A binder for this site on a DUF2442 domain-containing protein from Pseudomonadota faced a mixed chemical problem. It had to cover a cluster of phenylalanines, satisfy the polar and acidic groups around them, and accommodate the target's amino terminus. All structures and binding outcomes described here came from prediction, not experiment.

Target sequence: MHKHNIRQAKYHDGYKIFLGFDDGLKGIVDLKNFIFNNSFSAFKRLQDKNQFKNFILENHTLAWGNDLDLAPEFLYDLLKKTIKN

Starting binder, a 79-residue minibinder: SLEEEVRRAFEALSEEQQEAVKRQHFAELEAAAAGAKSVEEEIAIMRRHGSLFFAGGSSEPSPEALRFLAPIIERVLNQ

The starting binder served as the reference until a variant outperformed it and took its place.

## Variant 1: E30Y

E30Y reduced predicted binding. In binder helix 2, Glu30 had lain against target Phe40 and hydrogen-bonded to Ser39, including its backbone. Tyrosine touched the same residues without those bonds, suggesting that added aromatic surface did not repay the lost polar pairing.

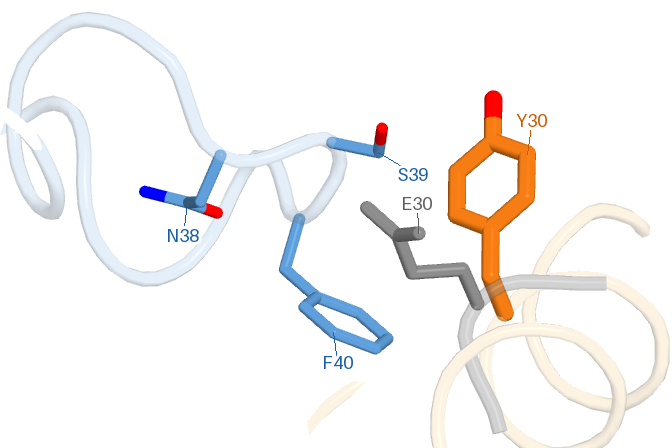
E30Y near target Ser39 and Phe40, with the old side chain gray, the new one orange and target residues blue. Each close-up shows one of several predicted models, with close polar atoms joined by dashes; the discussion ignores those that don't recur across predictions.

## Variant 2: E11V

Predicted affinity fell with E11V. Glu11, in helix 1, had hydrogen-bonded to the backbone of target Met1, whereas the short, nonpolar valine made no lasting contact. Binder Ser58 also lost its bond to target Asn5, so the cost may have extended beyond the mutated position.

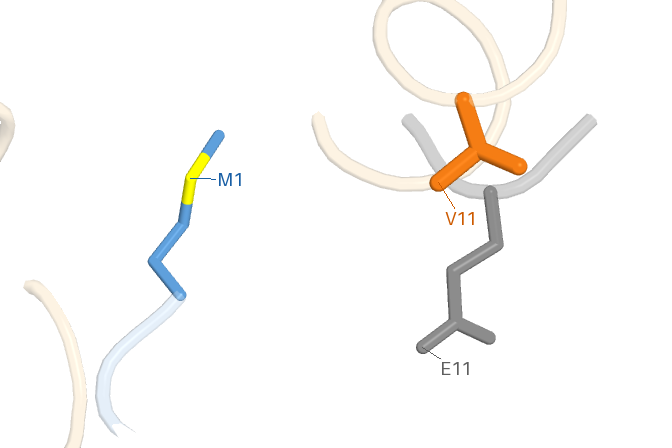
E11V beside target Met1.

## Variant 3: E42D, M46S, L52I, F54L

Together, E42D, M46S, L52I and F54L were strongly disfavored by the calculation. Glu42 and Met46 in helix 3 and Phe54 in the following loop had converged on target Phe40, while Leu52 touched Met1. The binder adopted a different pose in which none of the replacements held a contact. No single mutation could be blamed.

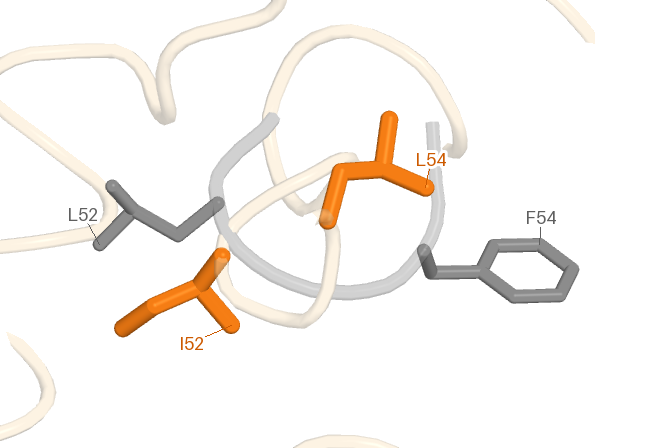
F54L and L52I, with the old binder superimposed on the new pose and no target residue near enough to draw.

## Variant 4: R7L

R7L improved predicted binding. Both arginine and leucine at this helix 1 position rested against target Met1, and binder Glu11 now did so too. Leucine plausibly suited the nonpolar methionine and removed a positive charge near the amino terminus. Although binder Leu29 left target Phe40 and Glu30 lost its bond to the Ser39 backbone, this variant became the reference.

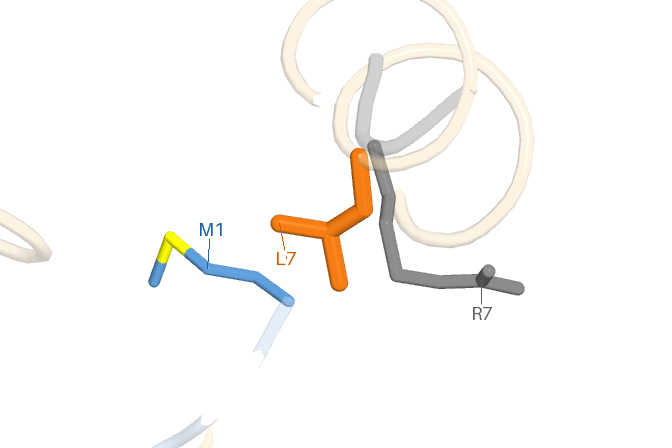
R7L beside target Met1.

## Variant 5: A55V

With A55V, predicted binding was essentially unchanged. Ala55, in the binder loop, had only grazed target Asp69 and Ala71, and valine added a similarly faint contact with Leu70. The position apparently had room for a larger side chain but gained little from it. The reference kept alanine.

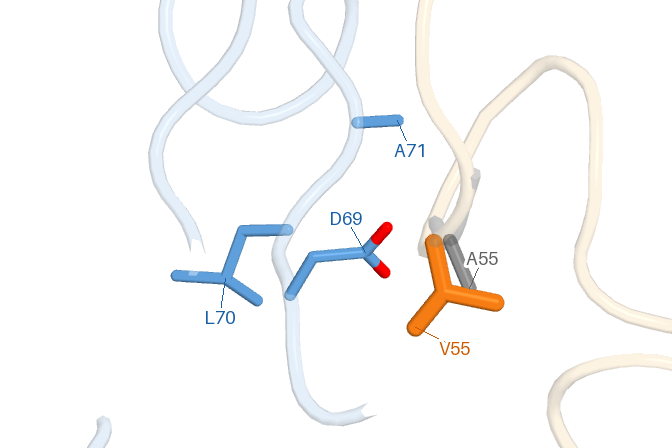
A55V near target Asp69, Leu70 and Ala71.

## Variant 6: E60M

E60M caused a steep fall in predicted affinity. Loop residue Glu60 had only brushed target Lys3, and methionine made no persistent contact. Binder Glu11 gained a salt bridge to Lys3 but lost its bond to Met1, while Phe10 and Phe53 also released Met1. Because charges act at a distance, Glu60 may have helped position the target's terminus without touching it firmly.

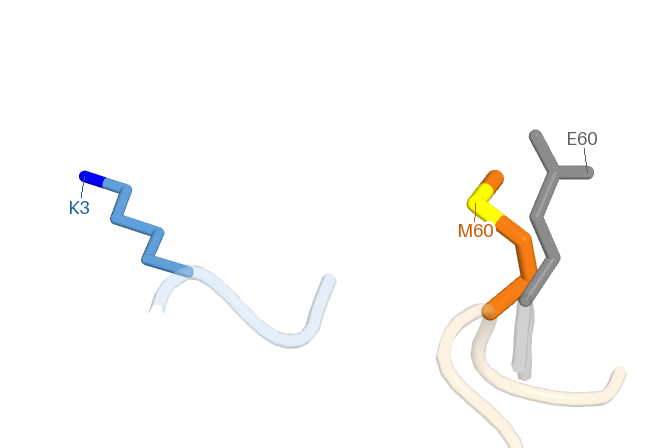
E60M near target Lys3.

## Variant 7: F54V

F54V left predicted affinity about where it was. Phe54 had nestled among target Phe34, Phe40, Phe43, Leu70 and Phe74. Valine gave up this packing but preserved the main-chain hydrogen bond to Ala71. New interactions, including a salt bridge from binder Lys22 to target Glu73, may have compensated. An extensively packed ring thus proved replaceable in the model, though the reference retained it.

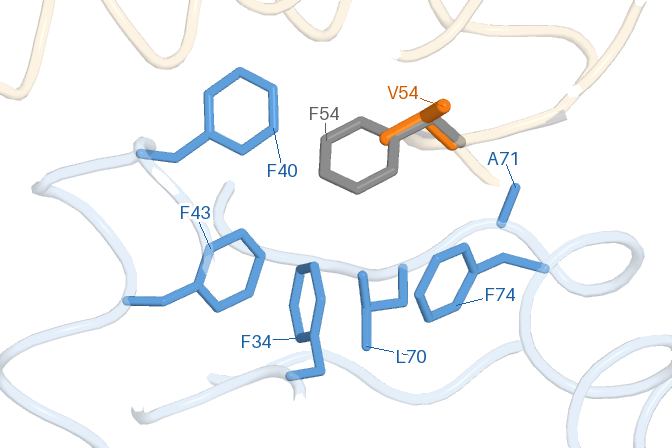
F54V amid target Phe34, Phe40, Phe43, Leu70, Ala71 and Phe74.

## Variant 8: F53D

The calculation strongly disfavored F53D. Loop residue Phe53 had lain against target Met1, but aspartate only skimmed Ala71. Binder Phe10 and Leu52 also lost Met1, and Phe26 lost target Phe34. These scattered losses suggested that the ring had helped organize the binding face, a role poorly suited to a small, charged side chain.

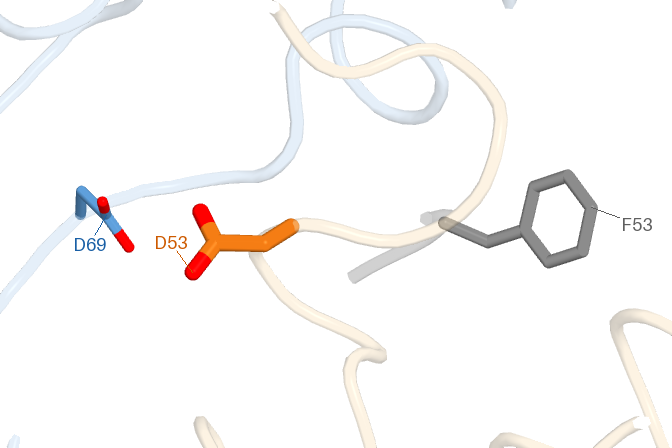
F53D near target Asp69, with the old binder superimposed on the new pose.

## Variant 9: L7I, R47Y, L52Q, S58N

Predicted binding was greatly reduced by L7I, R47Y, L52Q and S58N in combination. In the reference, Leu7 and Leu52 touched target Met1, Arg47 in helix 3 engaged Asp67 and Asp69, and loop residue Ser58 contacted Asn5, Asn59 and His60. Tyrosine could not reproduce the Arg47 salt bridge to Asp69, but with several changes and no reliable pose, the cause remained unresolved.

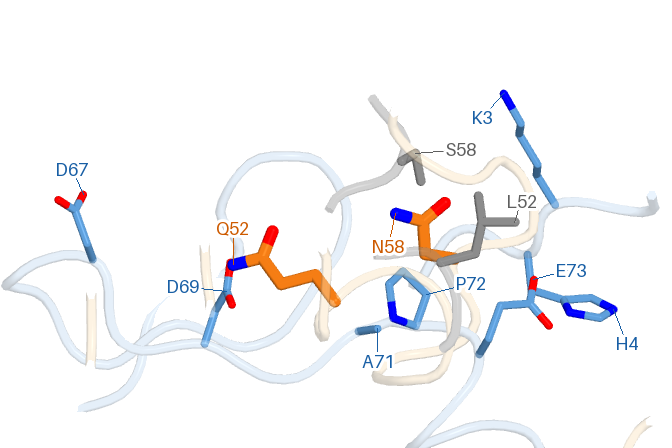
S58N and L52Q superimposed on the reference pose, near target Lys3, His4, Asp69 and Pro72.

## Variant 10: F26L, L29G, E42K, F54H

Combining F26L, L29G, E42K and F54H sharply lowered predicted affinity. All the original residues had bordered target Phe40, although Leu29 did so only lightly. The mutations trimmed nonpolar surface, reversed a charge and introduced a flexible glycine into helix 2. Any of these could have contributed, and the model gave no dependable arrangement of the complex.

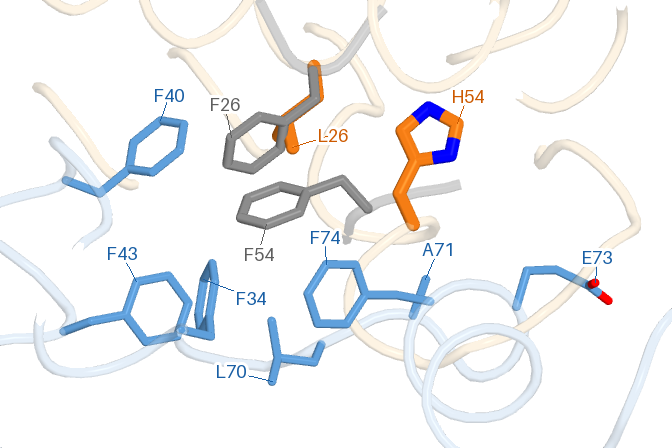
F54H and F26L superimposed on the reference pose, near target Phe34, Phe40, Phe43 and Phe74.

## Variant 11: F53Y

F53Y greatly reduced predicted binding. Whereas Phe53 had touched target Met1, tyrosine lay against Glu73 and Phe74. Binder Leu52 shifted from Met1 to Phe34, and Phe54 lost its hold on Phe34 and Phe40. One added hydroxyl apparently rearranged the loop. Together with F53D, this suggested that the position preferred a wholly nonpolar side chain.

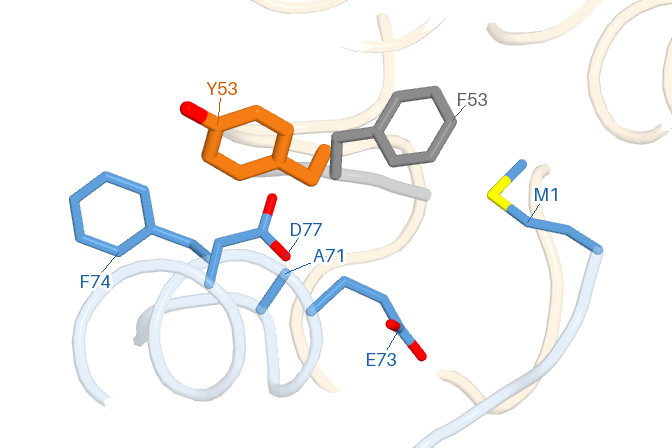
F53Y with target Met1, Glu73 and Phe74.

## Variant 12: M46R

Predicted affinity dropped steeply with M46R. Met46 had extended from helix 3 onto target Phe40 and Phe43, and with arginine the binder could not be placed with confidence. A likely reason was the cost of burying a bulky, charged group where a flexible, nonpolar chain had fitted.

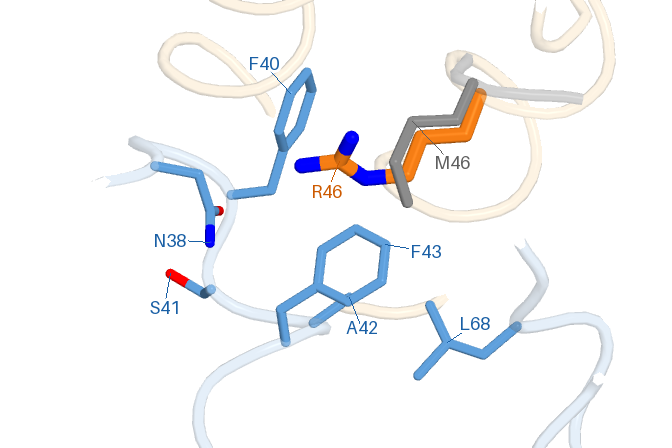
M46R superimposed on the reference pose, near target Phe40, Phe43 and Leu68.

## Variant 13: L7K

L7K was disfavored by the calculation. Lysine touched target Met1 as leucine had, although binder Glu11 no longer packed there. Arginine had also fared worse than leucine, so positive charge at this position was probably unwelcome near the target's amino terminus and Lys3.

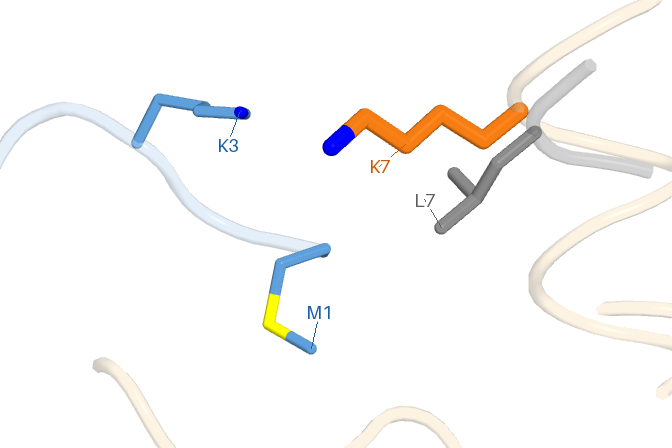
L7K near target Met1 and Lys3.

## Variant 14: L7E, L52P, A55V, S58D

Predicted affinity rose with L7E, L52P, A55V and S58D together, and this variant became the reference. Glu7 kept leucine's contact with target Met1 and added a hydrogen bond to its backbone. Pro52 also rested on Met1, now joined by binder Val6 and Leu69 as Glu11 and Phe53 withdrew. Asp58 gave up serine's bond to target Asn5 but bonded to His60 and packed against Asn59, keeping the main-chain bond there. Val55 remained peripheral.

The added acids may have complemented the target's terminus and histidine, and proline may have stiffened the loop. Only A55V had been tested alone, with no clear effect, so the gain could not be assigned to one mutation.

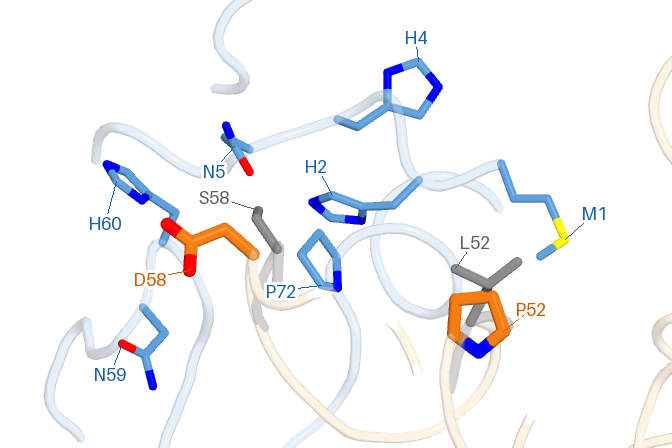
S58D and L52P near target Met1, Asn5, Asn59 and His60.

## Variant 15: E42D

E42D was heavily disfavored by the calculation. Aspartate preserved glutamate's hydrogen bonds to the backbone of target Ser41 and Ala42, and its contact with Phe40, but no longer packed against Ser41. Binder Arg47 switched its salt bridge from target Asp69 to Asp67, and Pro52 left Met1. The shorter side chain may have kept its bonds only by pulling helix 3 out of position.

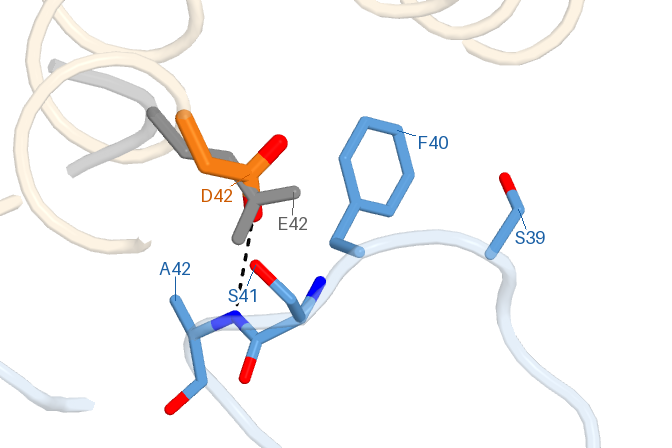
E42D beside target Phe40, Ser41 and Ala42.

## Variant 16: E5R, M46L, P52L, V55A

The combination of E5R, M46L, P52L and V55A reduced predicted binding and was not retained. Position 5 in helix 1 made no sustained contact before or after, Leu52 still touched target Met1, and Ala55 stayed peripheral. The clearest change was that Leu46 reached target Phe40 but, unlike methionine, missed Phe43. This may have mattered, as might the charge reversal or the loss of proline.

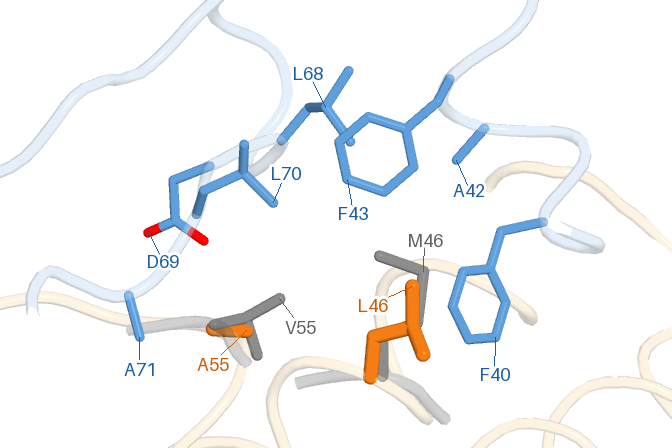
M46L and V55A near target Phe40, Phe43, Asp69 and Ala71.

## The resulting design

Variant 14 was the best overall, with a confidently modelled interface and predicted binding far better than at the start. Its net mutations were R7E, L52P, A55V and S58D.

Final sequence: SLEEEVERAFEALSEEQQEAVKRQHFAELEAAAAGAKSVEEEIAIMRRHGSPFFVGGDSEPSPEALRFLAPIIERVLNQ

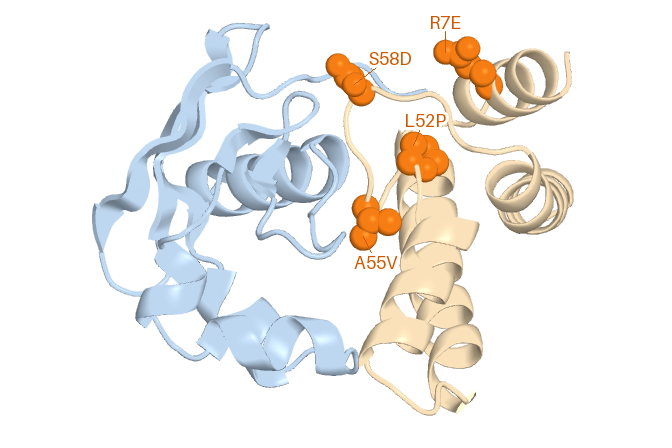
The final complex, with the target pale blue, the binder pale orange and side chains that differ from the start as orange spheres.

## What the target asked of a binder

Around target Phe40 and Phe43, the predictions favored nonpolar cover edged with hydrogen bonds: methionine at binder position 46, and glutamates at 30 and 42 reaching Ser39 and the Ser41–Ala42 backbone. Phe54 packed into the aromatic cluster, although valine was tolerated with the main-chain bond to Ala71 intact. Arg47 paired with target Asp69 but was never tested alone.

Near the target's amino terminus, the predictions favored glutamates at binder positions 11 and 60, phenylalanine at 53, and leucine at 7 or, better, Glu7 combined with Pro52, Val55 and Asp58. They argued against positive charge at 7 or 46, nonpolar replacements at 11 or 60, tyrosine at 30, polar groups at 53, and shortening the acid at 42.